Mutational analysis of a minibinder against RsbW

The target was the serine-protein kinase RsbW from Desulfovibrionaceae.

Target sequence: MARIMLPARVDSCAPAMEFLREHLAADHAGILGFVELAVEELLVNVATYAYAGPCPQEGDRNAHWGQMELGFKRVSMDSAPFLCVWIRDWGTSFDPFMETATPDTSLAAEERPIGGLGVHLVKNVSAHHCYSGDDGTNTIELYFQLARDEN

Starting binder sequence: NEEAVEIAREIKDEMRKASGERQRLIGFAIRAVNDYAQGRPSDEVDGVPMEEAIRQLPERLQRLVRRLRREAQ

Computed backbone of the complex, before any changes:
């Protein structure tokens, strides 16, 4: 298990990819590229939308304001090994996997294009996904199946 | 496997340019590349044939995805 805190900005993509490669390239090379694709989409969503509103007043919400967390851990599900990768932010509550959150691709791209595009990619490269929302915290978990001999 | 990831990245670029049902179908083509790279020759997603999704791509990408499908078998 490892984690990193990064500014919620698009230029955090480079250090995010370095973090993933540093920890996953030796043992999980087969899924690393697809993990990178999914994380890039989620990071761009966080950078674009999680903190789009005005900066909150000092004190109660700014301890993590403008930040995101990227982490991973190995888990076993139904006796099969998975990599769980998560992205967390402290911005506006938003579950991109809800039916109403799916982009209306019949509308102009500027309305909600990145969130919806990222959802389709994330769903199609991960085996499972999960959103958890608490007050002030959004966490998305992605699960990638590992080969049994990748210990 | 690095080639499959690059193909998936090119498909992502095509998905970003598309809208409506075509965009959704291009998203399923990413699933196809992922499955084929893992040795899983899937032929549909959510009742949609993978061939229908592949046909939404420019011809060059269609050929690359179909090659990955053959290699997965």
């Amino acid at each position: 298990m490892a984690r990193i805190m990064l500014p919620a900005r698009v230029d955090s993509c480079a250090p995010a990819m370095e973090f993933l490669r540093e920890h996953l390239a030796a043992d999980h090379a087969g899924i690393l590229g697809f993990v990178e694709l999914a994380v890039e989409e989620l990071l761009v969503n966080v950078a674009t939308y999680a903190y789009a509103g005005p900066c909150p007043q000092e004190g109660d919400r700014n301890a993590h304001w403008g930040q995101m967390e990227l982490g991973f851990k190995r888990v076993s599900m139904d006796s099969a090994p998975f990599l769980c990768v998560w992205i967390r932010d402290w911005g506006t509550s938003f579950d991109p996997f809800m039916e109403t959150a799916t982009p209306d691709t019949s509308l102009a791209a500027e309305e909600r294009p990145i969130g919806g595009l990222g959802v389709h990619l994330v769903k199609n490269v991960s085996a499972h996904h999960c959103y958890s929302g608490d007050d002030g915290t959004n966490t998305i978990e992605l699960y990638f199946q590992l080969a049994r001999d990748e210990n | 496997n690095e080639e499959a990831v690059e193909i998936a990245r090119e498909i992502k670029d095509e998905m970003r340019k598309a809208s409506g049902e075509r965009q959704r179908l291009i998203g399923f083509a990413i699933r196809a590349v992922n499955d084929y790279a893992q040795g899983r020759p899937s032929d549909e997603v959510d009742g949609v044939p993978m061939e229908e999704a592949i046909r939404q791509l420019p011809e060059r990408l269609q050929r690359l995805v179909r090659r990955l499908r053959r290699e997965a078998q």

All structures and outcomes described here were predicted computationally, and none was measured in an experiment.

(1) The first mutant had isoleucine in place of binder Gln23, which lay against target Leu117. It ranked far lower than the starting design, which remained the incumbent. No binding mode could be assigned with confidence; a β-branched side chain may have fitted badly near the start of binder helix 2.

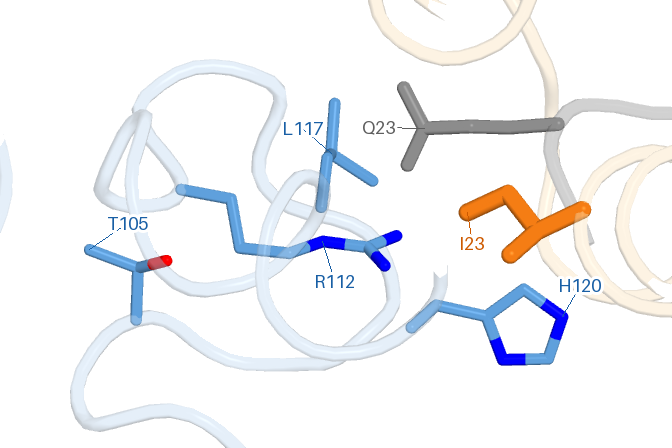
Isoleucine (orange) in place of binder Gln23 (gray), with target Thr105, Arg112, Leu117 and His120 in blue. Here and below, any dashes link polar atoms that lie close in one sampled model; only those that persist from model to model count as bonds in the text.

(2) Threonine, leucine and tyrosine replaced binder Gly20, Gly27 and Phe28, respectively. Gly20 had no stable target contact, the Gly27 backbone hydrogen-bonded to target Asn124, and Phe28 grazed that residue. Predicted affinity decreased. The complex was not reliably modelled; crowding at position 27 was plausible, but no mutation was tested alone.

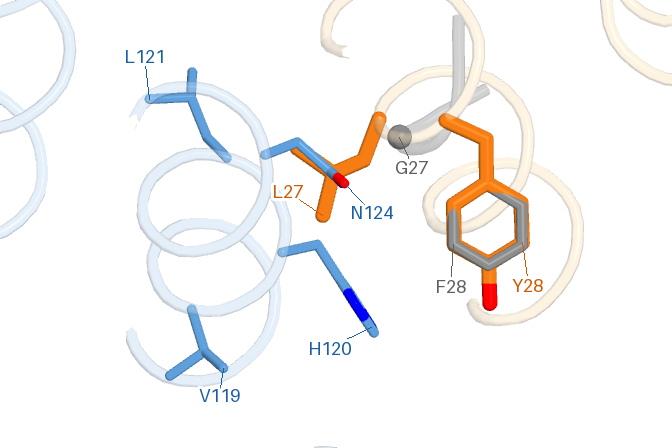
Leucine and tyrosine in place of Gly27 and Phe28, overlaid on the incumbent's pose near target His120 and Asn124.

(3) Isoleucine was put in place of binder Ala37, which rested on target Phe34. The mutant was a poorer predicted binder. Its placement was uncertain, perhaps because the aromatic ring left room for little more than a methyl group.

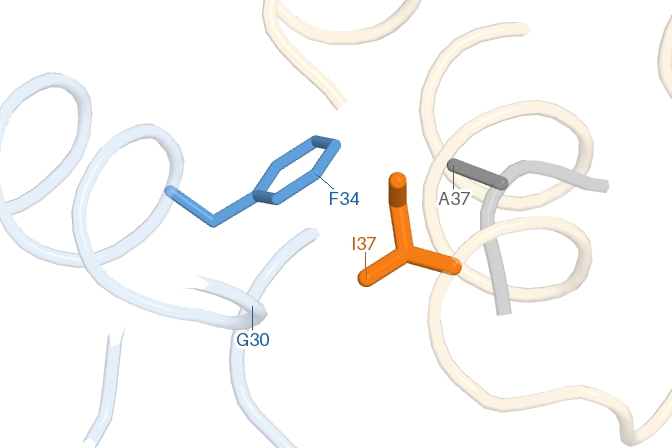
Isoleucine in place of Ala37, with target Gly30 and Phe34.

(4) Histidine replaced binder Asn34, which touched target Phe34 and Val125 and hydrogen-bonded to the Val125 backbone. This mutant ranked lower. No dependable complex emerged, and the imidazole may have been too bulky for this nonpolar site.

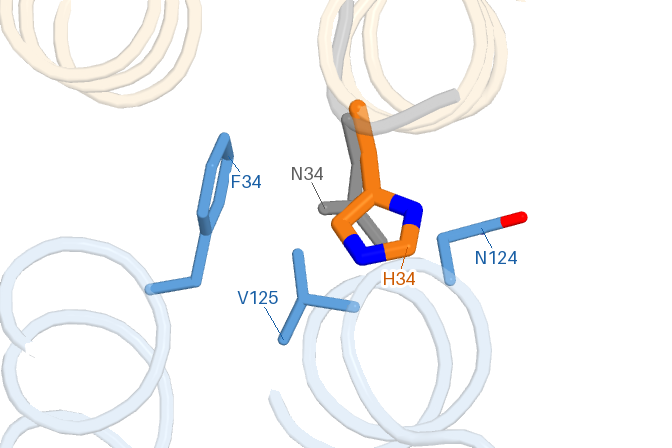
Histidine in place of Asn34, with target Phe34, Asn124 and Val125.

(5) Methionine was tried in place of binder Ala37, beside target Phe34. Predicted affinity decreased, and the binding mode was unresolved. Since flexible and branched replacements both ranked lower, size was the likely constraint.

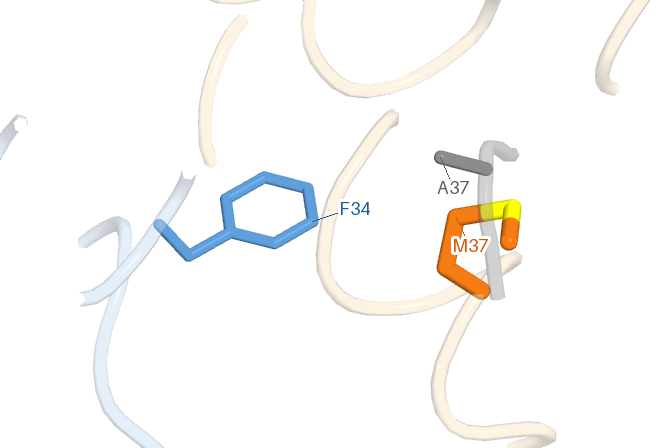
Methionine in place of Ala37, with target Phe34.

(6) Glutamate replaced binder Arg31, which hydrogen-bonded to the backbone of target Lys123 and Asn124 and made further polar and packing contacts with Asn124. The result was a much poorer predicted binder with no well-defined orientation. A carboxylate cannot donate hydrogen bonds and was probably ill suited to the backbone carbonyls near the end of this target helix.

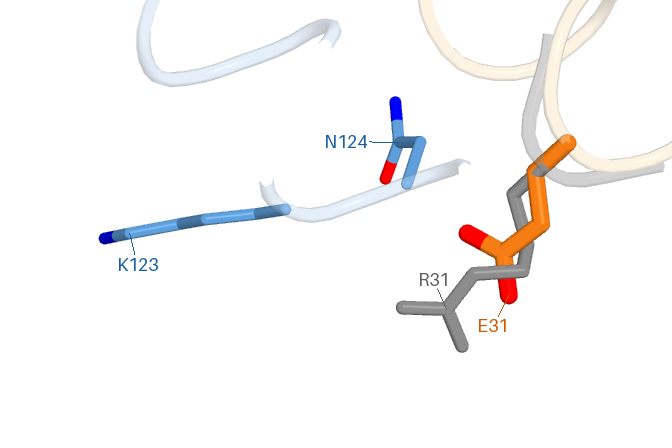
Glutamate in place of Arg31, with target Lys123 and Asn124.

(7) This mutant combined alanine in place of binder Asn34, glutamate in place of Asp43 and alanine in place of Gln56. Only Asn34 had steadily engaged the target, at Phe34 and Val125. The mutant ranked far higher and became the incumbent. Ala34 retained contact with Phe34 but lacked the hydrogen bond to Val125. Binder Phe28 and the Arg24 backbone now engaged target His120, while Gly27 lost its bond to target Asn124. The smaller residue may have let helix 2 settle differently, although contributions from the other two mutations, still without target contacts, could not be excluded.

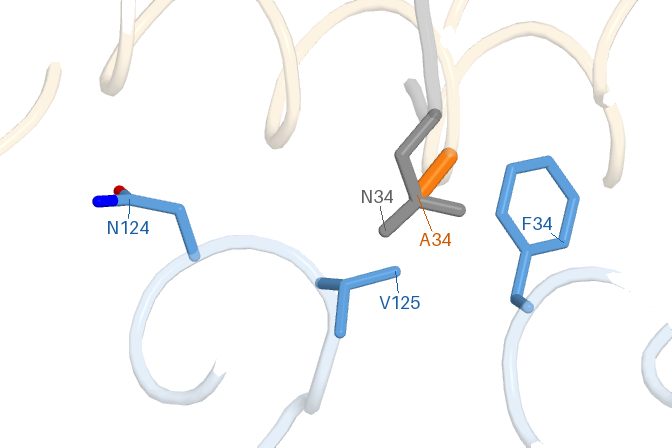
Alanine in place of Asn34, with target Phe34, Asn124 and Val125.

(8) Threonine replaced binder Arg40, a loop residue lying against target Gln145. Predicted affinity decreased. Threonine made no lasting target contact, presumably because it lacked the reach of arginine.

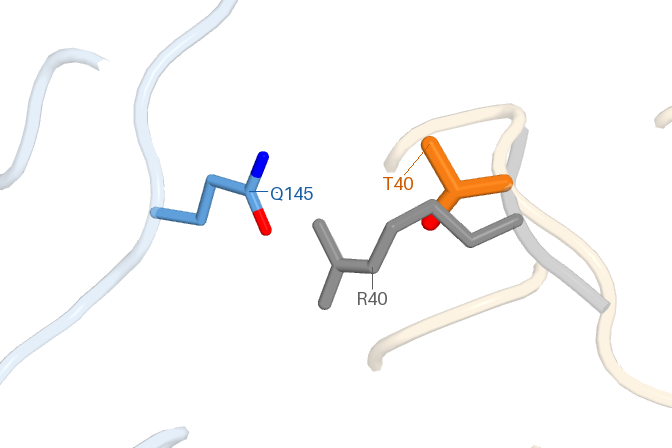
Threonine in place of Arg40, with target Gln145.

(9) Proline was put in place of binder Gln23, which contacted target Leu117. The mutant was a better predicted binder and was carried forward as the incumbent. Pro23 only brushed target Leu117 and His120, and binder Arg16 lost its packing against Leu117, so the contacts did not explain the gain. Unlike isoleucine, proline may have favorably constrained the backbone near the start of helix 2.

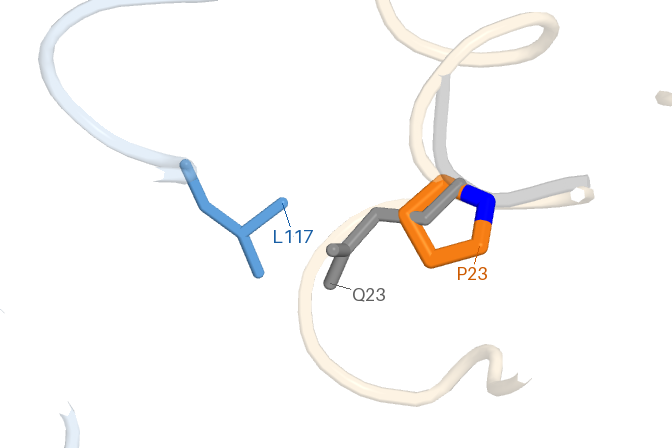
Proline in place of Gln23, with target Leu117.

(10) Isoleucine replaced binder Ser42, a loop residue with no persistent target contact. Predicted affinity decreased sharply. Ile42 also stayed off the target, but binder Met15 shifted from target Leu117 to His120, binder Arg24 and Phe28 released His120, and Gly27 regained its bond to target Asn124. An altered loop may have repositioned the helices indirectly.

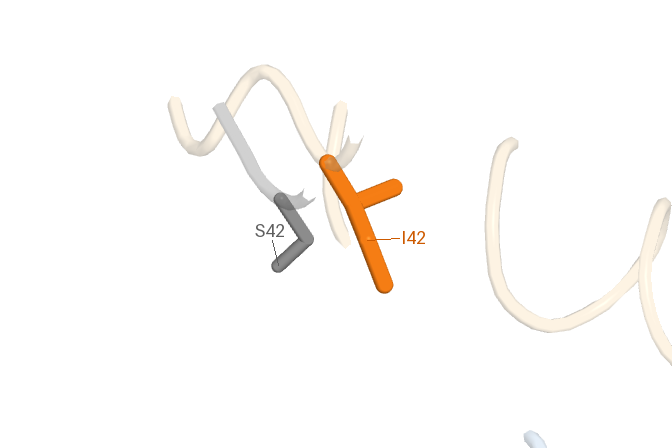
Isoleucine in place of Ser42, with no target residue near enough to show.

(11) Leucine was tried in place of binder Arg31, which in the incumbent lay against target Asn124 and hydrogen-bonded to the backbone of Lys123, Asn124 and Ser126. The mutant ranked far lower and could not be placed reliably. A hydrocarbon side chain probably offered no substitute for those polar interactions.

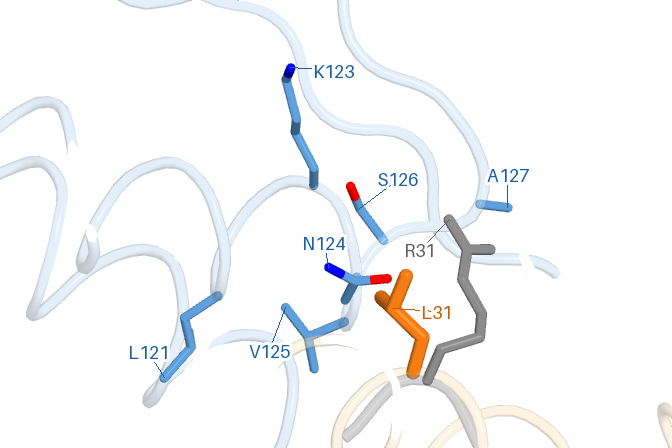
Leucine in place of Arg31, overlaid on the incumbent's pose near target Lys123, Asn124 and Ser126.

(12) Aspartate, histidine and leucine replaced binder Phe28, Arg31 and Arg40, respectively. On the target, Phe28 had touched His120, Arg31 had held the backbone around Asn124, and Arg40 had grazed Gln145. This was a much poorer predicted binder. Asp28 hydrogen-bonded to His120, His31 bonded to Asn124, and Leu40 skimmed Ala127 and Gln145. Binder Gln38 gained bonds to the target backbone, but those of Arg31 were gone. That loss may have dominated, although the mutations were not separated.

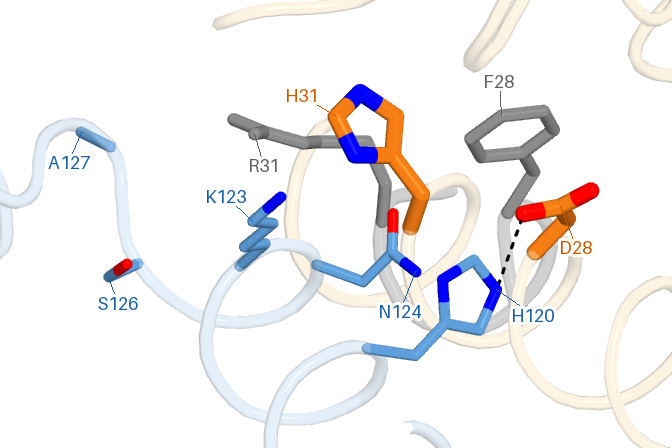
Aspartate and histidine in place of Phe28 and Arg31, with target His120, Lys123, Asn124 and Ser126.

(13) Glutamate was put in place of binder Arg9, a helix 1 residue that lay along target Leu37 and formed a salt bridge with Glu40. A large decrease in predicted affinity followed. Glu9 kept the Leu37 contact but not the salt bridge, and binder Arg31 lost its bond to the target Asn124 backbone. Repulsion from Glu40 was a likely cause.

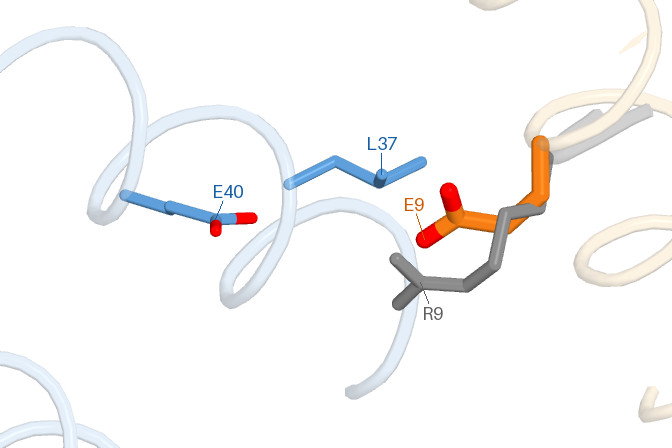
Glutamate in place of Arg9, with target Leu37 and Glu40.

(14) Leucine replaced binder Ile30, which sat against target Leu121. The mutant ranked lower, even though Leu30 reached target Val125 as well as Leu121. Side-chain shape may have mattered more than the added contact.

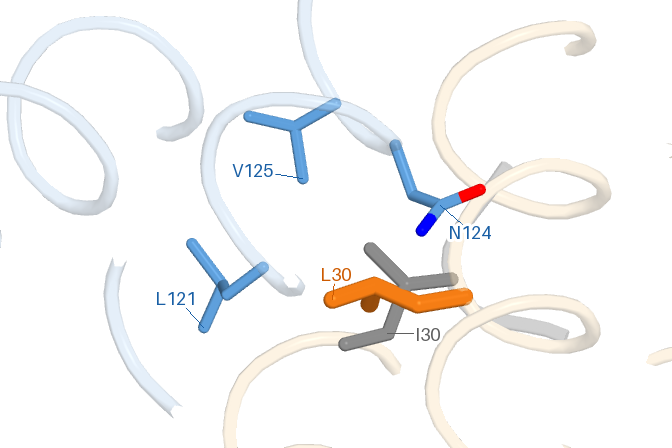
Leucine in place of Ile30, with target Leu121, Asn124 and Val125.

(15) Valines replaced binder Ala4 and Arg9, and lysine replaced Arg31. On the target, Ala4 had brushed Phe34, Arg9 had engaged Leu37 and Glu40, and Arg31 had bonded to the backbone around Asn124. Predicted affinity was essentially unchanged, and the incumbent was retained. Val4, Val9 and Lys31 contacted Phe34, Leu37 and Asn124, respectively, without the polar bonds of the arginines, and binder Lys12 lost its salt bridge to target Glu41. New contacts from Val4, and from binder Ala8 and Gln38, may have compensated. Unlike earlier replacements, these also kept position 31 positive and placed no acid beside Glu40.

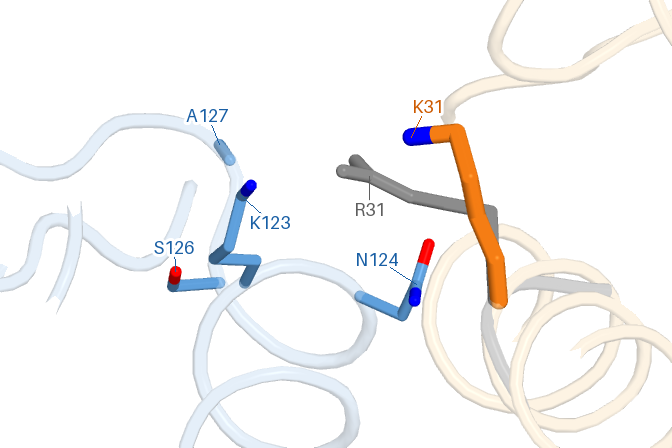
Lysine in place of Arg31, with target Lys123, Asn124, Ser126 and Ala127.

(16) Methionine was tried in place of binder Ile30, next to target Leu121. It gave a poorer predicted binder. Met30 still touched Leu121, so the contacts offered no explanation; like leucine, it may have matched the surface less closely than β-branched isoleucine.

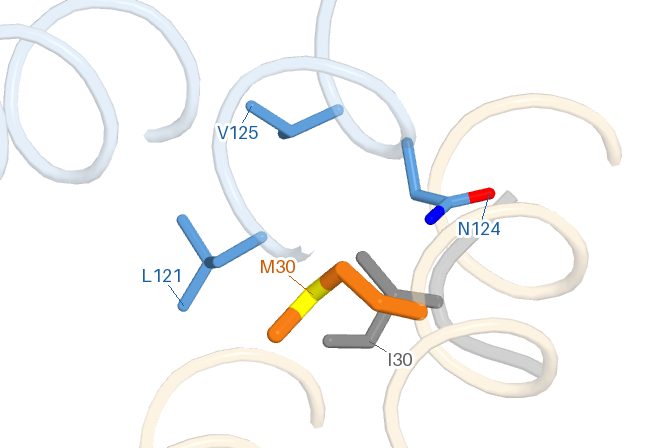
Methionine in place of Ile30, with target Leu121, Asn124 and Val125.

(17) Threonine replaced binder Gly27, which lightly contacted target His120 and Asn124. The mutant ranked far lower. Thr27 pressed against His120, while binder Arg24 and Phe28 lost their hold on it. The added side chain probably obstructed close approach of the helices, consistent with mutant 2, which carried leucine here.

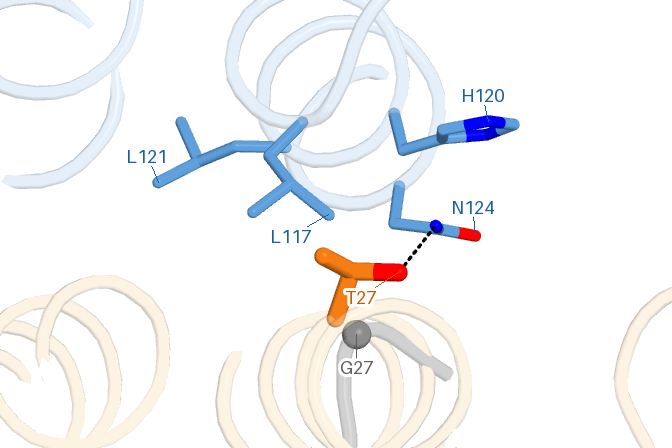
Threonine in place of Gly27, with target Leu117, His120, Leu121 and Asn124.

(18) Phenylalanine was put in place of binder Val5, which rested on target Gly33 and Phe34. Predicted affinity decreased greatly. The new ring contacted Gly33 and Leu37 but not Phe34, which binder Ala8 now touched, and binder Arg31 lost its bond to the target Asn124 backbone. The extra bulk may have displaced helix 1.

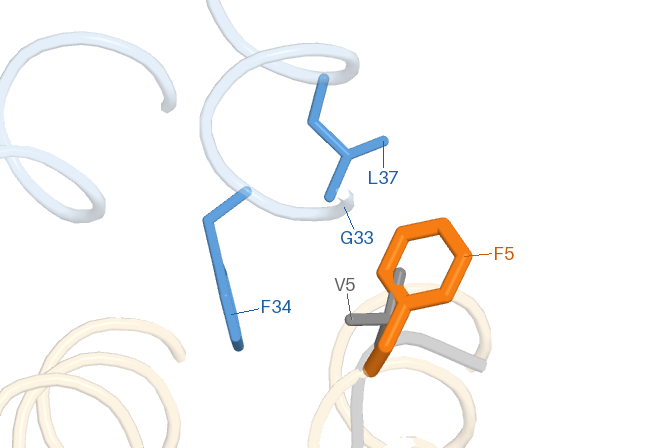
Phenylalanine in place of Val5, with target Gly33, Phe34 and Leu37.

The best design overall was mutant 9, which ranked far higher than the starting binder and had a confidently predicted interface. It carried proline in place of Gln23, alanine in place of Asn34, glutamate in place of Asp43 and alanine in place of Gln56.

Final binder sequence: NEEAVEIAREIKDEMRKASGERPRLIGFAIRAVADYAQGRPSEEVDGVPMEEAIRALPERLQRLVRRLRREAQ

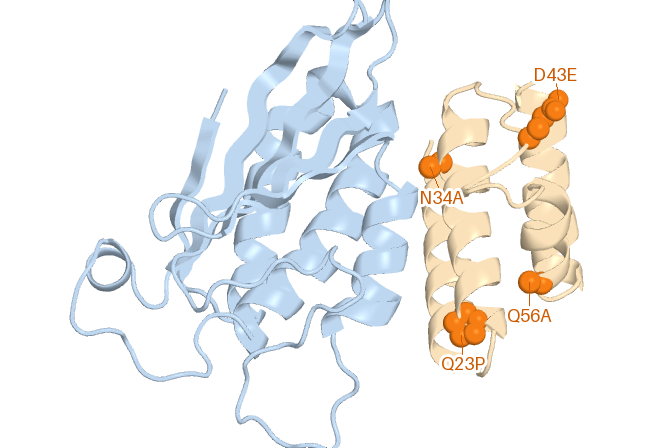
The final complex, with the target in pale blue, the binder in pale orange and the mutated side chains as orange spheres.

The predictions favored compact nonpolar residues around target Phe34, supplied by binder Val5, Val33, Ala34 and Ala37, together with Ile30 against target Leu121 and Met15 against Leu117. Binder Arg9, Lys12 and Arg16 complemented the acidic target pair Glu40 and Glu41. Proline was preferred at binder position 23, and glycine at 27 appeared to let Phe28 and the Arg24 backbone reach target His120. Position 31 favored a long, positively charged hydrogen-bond donor near target Asn124; lysine there, like valine at 9, was tolerated in a combined mutant but was not tested alone. The predictions disfavored added bulk at binder positions 5, 27, 34 and 37, acidic residues at 9 and 31, leucine at 31, and leucine or methionine at 30. They also weighed against isoleucine at 23 and, in the loop after helix 2, threonine at 40 or isoleucine at 42.